The target is a cyclic nucleotide-binding domain-containing protein from Alphaproteobacteria.

Target sequence: MIEKGDVCIWNPEEIVYSVGDISNEAYFVLEGSVRIFSADNLLLNRVGLDELFGETSLILGEDRSVNAVAGPAGLTARKVPKTYISNILNSDPVLGAFLRNTQHRLMDSNEQSMELANELEKVADQLQCYFAALDTVDPEQRNILEGILEVVRKIERFKQGAISGAATKE

Starting minibinder sequence: MSEADRKELKRKIQKSAKSAKKAEKAFDNLNYVVDNTDYDPDGKKKFHKAHSDDIDAKRELLADLQELAALAKEILAQ

Predicted structure:
Amino acid sequence: MIEKGDVCIWNPEEIVYSVGDISNEAYFVLEGSVRIFSADNLLLNRVGLDELFGETSLILGEDRSVNAVAGPAGLTARKVPKTYISNILNSDPVLGAFLRNTQHRLMDSNEQSMELANELEKVADQLQCYFAALDTVDPEQRNILEGILEVVRKIERFKQGAISGAATKE
Amino acid sequence: MSEADRKELKRKIQKSAKSAKKAEKAFDNLNYVVDNTDYDPDGKKKFHKAHSDDIDAKRELLADLQELAALAKEILAQ
């Protein structure tokens, strides 16, 4: 990450912030994009030109609840100070309440998505266990089930390529 | 296990295979849209739709797999 005054520049797929980080600023996208992930690497959103991100934790007064990663073309963004956000929230109590309610609904939606992913993983593990104990299931049906379980494990993971530097050939 | 149980397991496995194929297609499409569309209003609409389709397909698959797991558990308890 390169910082020039109030402008920050990230390389492609560079981490902008992580879950649990202290939030001091939001970002306004000037060029490129950012991808937003849950703590479990579920893709939640894409943010592009002329959009704000990182405002939720400032509006709610909390640490970062999501991971932000620069897009495939990198990211250039202007810093939006916490004080700018605070001043807006304090200047109009109705606007402040509206913004907080909107952010709470966003967080609730993100939590529901993570719960769905967790339930899929849980039921896949249960099925693997139960069908290991069932000794008379037709081999064709076992193969179909294994294919289903492979799909579940595929769709619950974000595949990280260039950032990790290690590609898994599967 | 009984022949009735075997038949019902087969039916639910096949139902789950259908929803799994749908979920994989929705996931692959979401990944394609994320990587191959701009972030202008048209690209955002495509992303929102692909993301919604992905969530809907995962919910359908979860419901099918929960039914299958419940049946498998019931058969094992006999």

All structures and changes in binding here come from computation, not measurement.

## Step 1: Phe27Tyr

What does Phe27Tyr do in the binder's first helix?

Prediction: Computed affinity holds steady, and the starting design remains the running best. Either ring rests against the target's Lys154 and Ile155. Tyrosine adds hydrogen bonds to the target backbone at Lys154 and Lys159, but these may only repay the cost of taking its hydroxyl out of water.

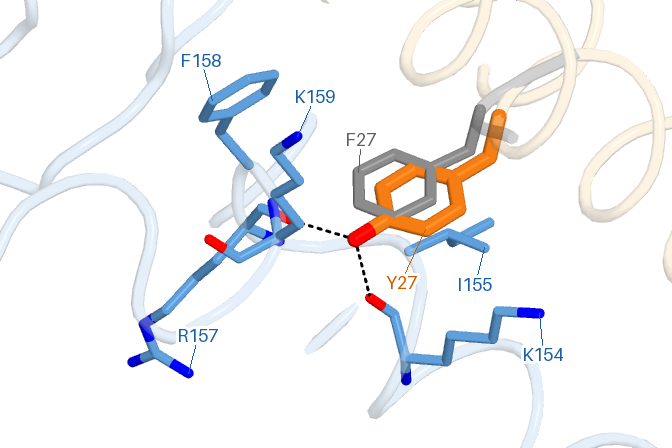
Phe27Tyr, with the old side chain in gray, the new one in orange and target residues, including Lys154, Ile155 and Lys159, in blue. The close-ups each come from a single predicted structure, whose polar contacts are dashed; the discussion ignores those that don't recur across predictions.

## Step 2: Thr37Ser

How does Thr37Ser fare in the loop between the binder's helices?

Prediction: Modelled affinity rises, making this the running best. Serine keeps a backbone hydrogen bond to target Arg46 and trades threonine's side-chain hydrogen bond for packing against that arginine.

The neighbors shift too. Binder Asp38 gains a salt bridge to target Arg46 and a hydrogen bond to target Ser33. Binder Val33 and Val34 give up their backbone bonds to the arginine, and binder Leu30 replaces Val34 against target Leu43. Removing threonine's methyl group may let the loop settle into a better fit.

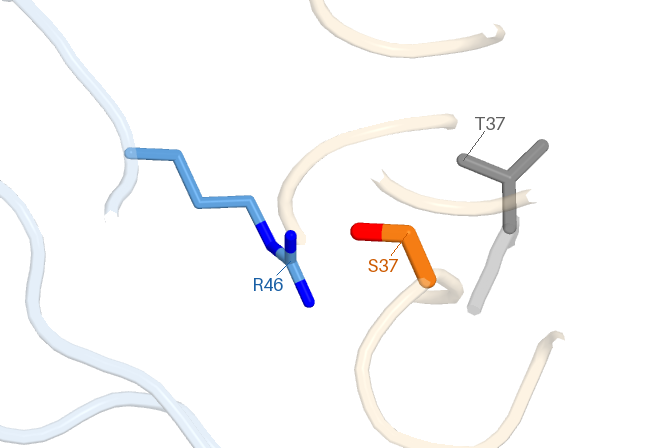
Thr37Ser beside the target's Arg46.

## Step 3: Gln14Asn

With Ser37 carried forward, does Gln14Asn in the first helix make a difference?

Prediction: Binding is expected to stay about the same, so glutamine stays. Both amides only graze the target's Gln141 and Ile144, leaving little to lose by shortening the side chain. Binder Ile13 picks up a contact with target Gln141, to no evident benefit.

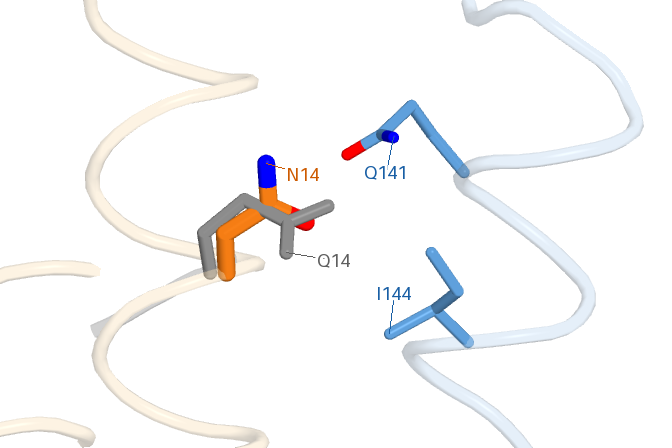
Gln14Asn near target residues Gln141 and Ile144.

## Step 4: Tyr39Val

What happens when Tyr39Val puts a small, branched side chain in the binder's loop?

Prediction: Computed affinity falls, and the mutation is dropped. In the running best, tyrosine lies against target Ala73, whereas valine finds no lasting contact with the target. It may be too short, or its branching close to the backbone may suit this loop poorly.

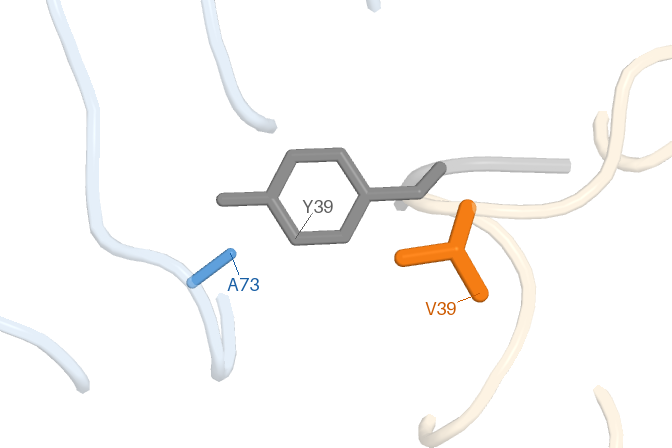
Tyr39Val with the target's Ala73.

## Step 5: His48Phe

How does the binder's second helix respond to His48Phe?

Prediction: The mutation is predicted to diminish binding, so histidine is retained. Each ring merely brushes target Asn45. The swap removes histidine's polar nitrogens, but the contacts do not explain the decline.

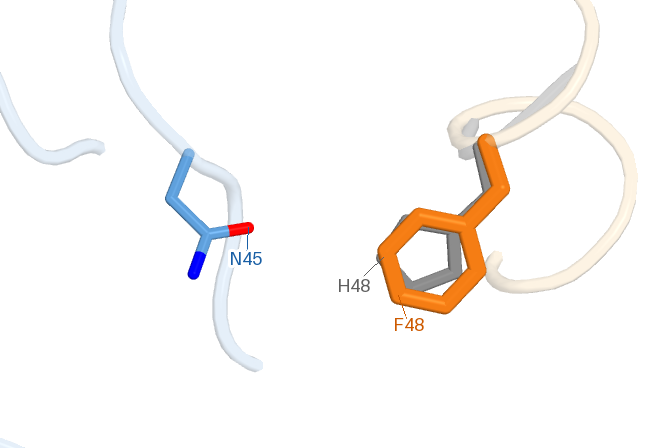
His48Phe near the target's Asn45.

## Step 6: Leu62His

Farther along the second helix, what is the effect of Leu62His?

Prediction: Modelled affinity barely moves, and the running best keeps leucine. That leucine nestles among the target's Leu116, Glu119, Leu120 and Val123. Histidine holds on to all but Val123, while binder Ile55 loses touch with target Leu116. The more polar ring seems to cover enough of this largely hydrophobic patch to stand in.

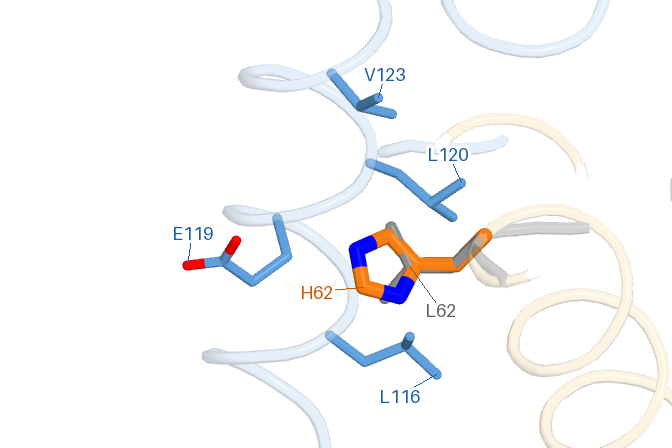
Leu62His among target residues Leu116, Glu119, Leu120 and Val123.

## Step 7: Leu9Asn

What comes of Leu9Asn, a polar substitution early in the first helix?

Prediction: Expected binding is essentially unchanged, and the mutation is set aside. Asparagine sits against target Phe131, as leucine does. A greasy side chain is the more usual partner for an aromatic ring, but this position apparently does not insist on one.

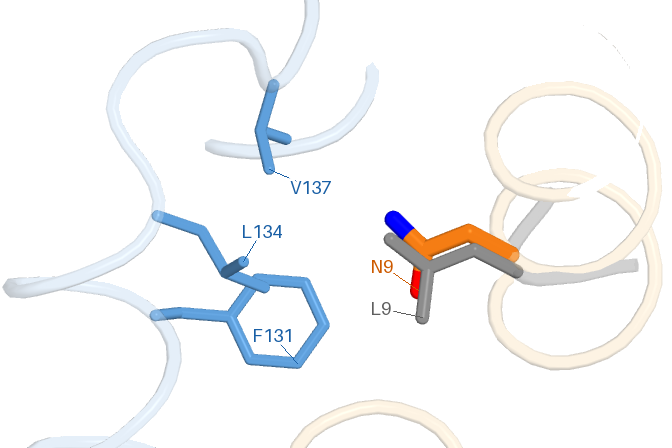
Leu9Asn with the target's Phe131, Leu134 and Val137.

## Step 8: Leu71Phe

Does Leu71Phe, late in the second helix, alter binding?

Prediction: Computed affinity stays level, so leucine remains. Neither side chain makes sustained contact with the target, which probably leaves the larger ring nothing to contribute to the interface.

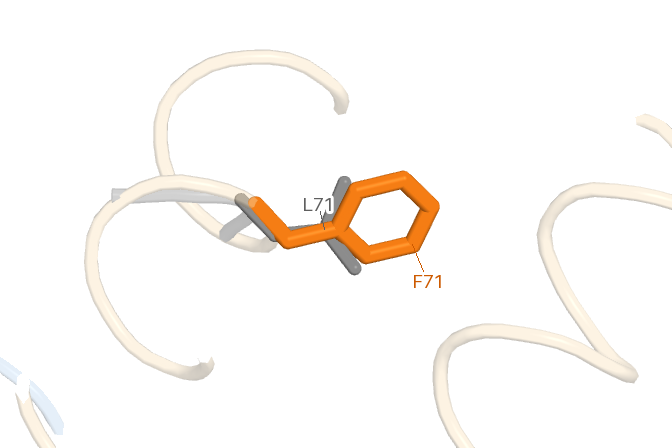
Leu71Phe on the binder, with no target residue close enough to be drawn.

## Step 9: Asp28Glu

What if Asp28Glu lengthens an acidic side chain in the first helix?

Prediction: No real change in affinity is predicted, and aspartate is kept. Both acids form a salt bridge with target Lys154. Lysine's long, flexible side chain can plausibly meet the negative charge at either distance.

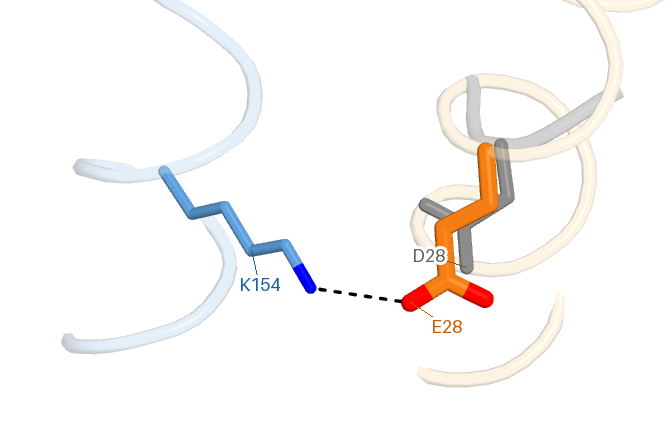
Asp28Glu beside the target's Lys154.

## Step 10: Ala17Ser

How does Ala17Ser play out in the middle of the first helix?

Prediction: Modelled binding is comparable, leaving the running best as it is. Alanine and serine both tuck against target Ile148. Serine appears small enough to fit, though a hydrocarbon side chain offers its hydroxyl no hydrogen-bonding partner.

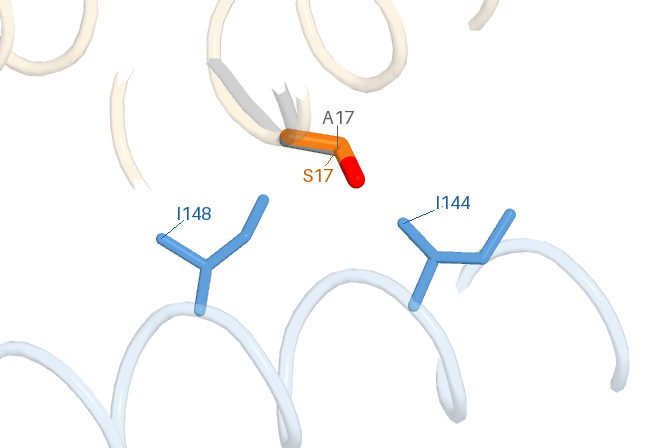
Ala17Ser with target residues Ile144 and Ile148.

## Step 11: Asp38Lys

What follows when Asp38Lys reverses a charge in the binder's loop?

Prediction: Computed affinity decreases, and lysine is not adopted. Aspartate forms a salt bridge with target Arg46, hydrogen bonds to the target's Ser33 and Ala73 backbone, and lies against its Pro72 and Ala73. Lysine gives all this up and only skims target Gly32 and Leu49.

Nearby, binder Ser37 loses its backbone bond to target Arg46, and binder Leu30 and Tyr39 part from target Leu43 and Ala73, respectively. A long, positive side chain near the arginine probably displaces the loop.

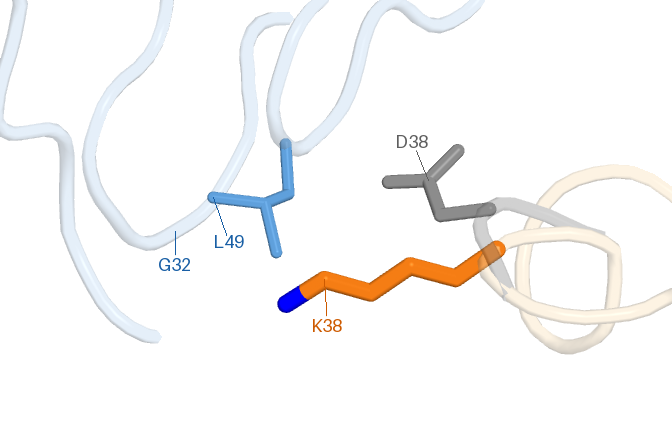
Asp38Lys, with the old binder laid onto the new pose, near target residues Gly32 and Leu49.

## Step 12: Ile13Asn

Back in the first helix, where does Ile13Asn leave the design?

Prediction: Expected affinity is much as before, so isoleucine stays. Asparagine preserves the packing against target Phe131 and Ile144 and adds hydrogen bonds to the side chain and backbone of target Gln141. Binder Ala72, however, loses contact with target Phe131. The polar gains may be offset by weaker hydrophobic burial.

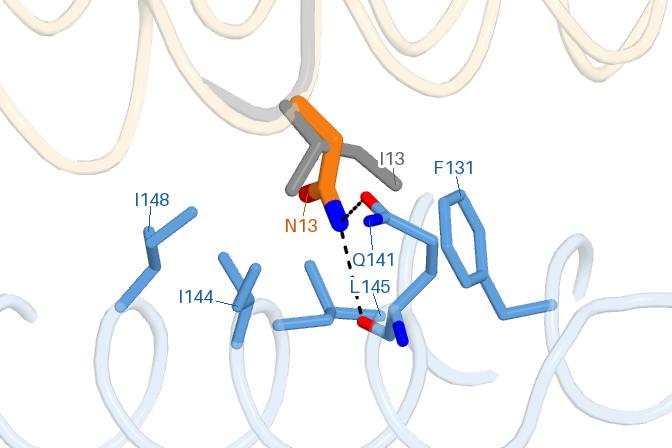
Ile13Asn amid target residues including Phe131, Gln141 and Ile144.

## Step 13: Asp38His

How does the loop take to Asp38His?

Prediction: This mutation is predicted to diminish binding, and the running best holds on to aspartate. Histidine still touches target Ala73, but the salt bridge to target Arg46 is gone, along with the hydrogen bonds and the contact with target Pro72. Since mostly neutral histidine and positive lysine both fall short, a compact negative group is probably what this site favors.

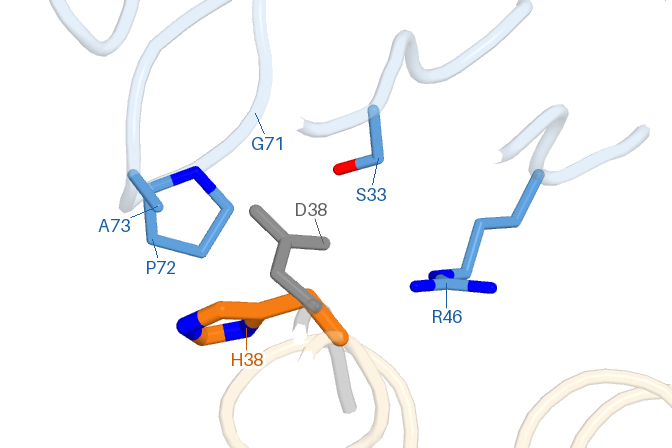
Asp38His with target residues including Ser33, Arg46, Pro72 and Ala73.

## Step 14: Tyr39His

What about Tyr39His at the next loop position?

Prediction: Modelled affinity is about even, and tyrosine is retained. Histidine makes only glancing contact with target Ala73, where tyrosine rests against it. That contact alone therefore seems unlikely to explain the decline with valine. A flat ring, or the absence of branching near the backbone, may help the loop hold its shape.

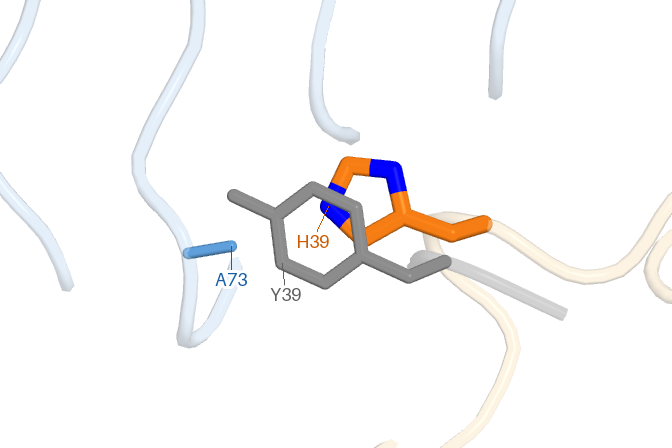
Tyr39His near the target's Ala73.

## Step 15: Ala72Arg

What does Ala72Arg bring to the far end of the second helix?

Prediction: Binding is predicted to remain similar, so alanine stays. Arginine keeps the contacts with target Tyr130 and Phe131 and adds a hydrogen bond to the backbone of that tyrosine. Meanwhile, binder Ile75 and Leu76 come away from target Leu134. Making room for the larger side chain may cancel the value of the new bond.

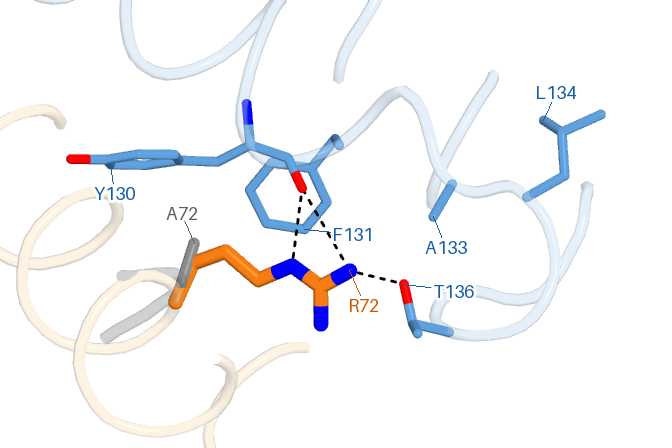
Ala72Arg alongside target residues including Tyr130, Phe131 and Leu134.

## Step 16: Lys44Ser

Near the start of the second helix, what is the result of Lys44Ser?

Prediction: Computed affinity increases, and the mutation joins the running best. Lysine lies against target Glu51 and forms a salt bridge with it, while serine makes a hydrogen bond to the same glutamate. Binder Asp38 also gains contact with target Gly32. The shorter side chain may let the loop sit closer, and it has less flexibility to lose on binding.

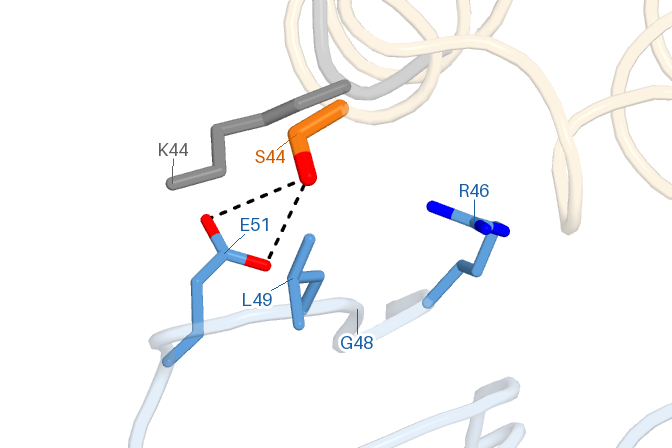
Lys44Ser with the target's Arg46, Gly48, Leu49 and Glu51.

## What this target wants from a binder

The best design overall is Thr37Ser + Lys44Ser, with predicted affinity far above that of the starting design.

Final sequence: MSEADRKELKRKIQKSAKSAKKAEKAFDNLNYVVDNSDYDPDGSKKFHKAHSDDIDAKRELLADLQELAALAKEILAQ

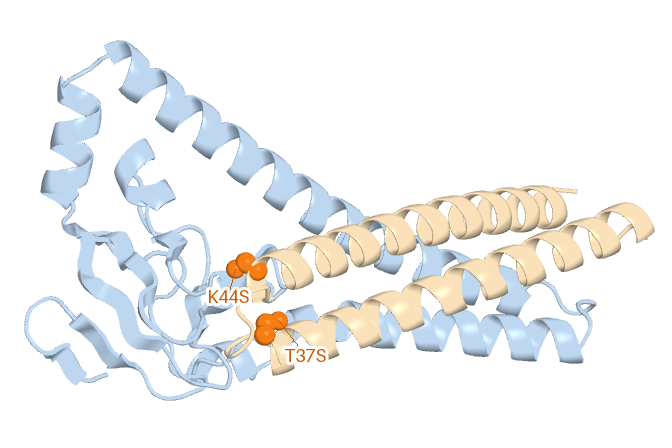
The whole final complex, with the target in pale blue, the binder in pale orange and the side chains that differ from the start as orange spheres.

The predictions are most sensitive in and near the binder's loop. They favor small, polar serine at position 37, beside target Arg46, and at position 44, facing target Glu51. They also favor aspartate at 38, to engage the target's Ser33, Arg46 and Ala73, and a ring such as tyrosine or histidine at 39.

The binder's helices supply a broad, mostly hydrophobic surface in the model. Its Ile13, Ala17, Ala20 and Phe27 follow the target helix from Ile144 to Phe158, while its Leu62, Leu65, Leu68, Ala69, Ala72 and Leu76 cover the target from Leu116 to Leu134. Acids at binder positions 24 and 28 pair with target Lys154. The single substitutions tried along these surfaces are tolerated, but none boosts predicted binding, even when it adds hydrogen bonds.

The predictions thus favor keeping that helical packing and avoiding lysine or histidine at binder position 38, valine at 39 and phenylalanine at 48.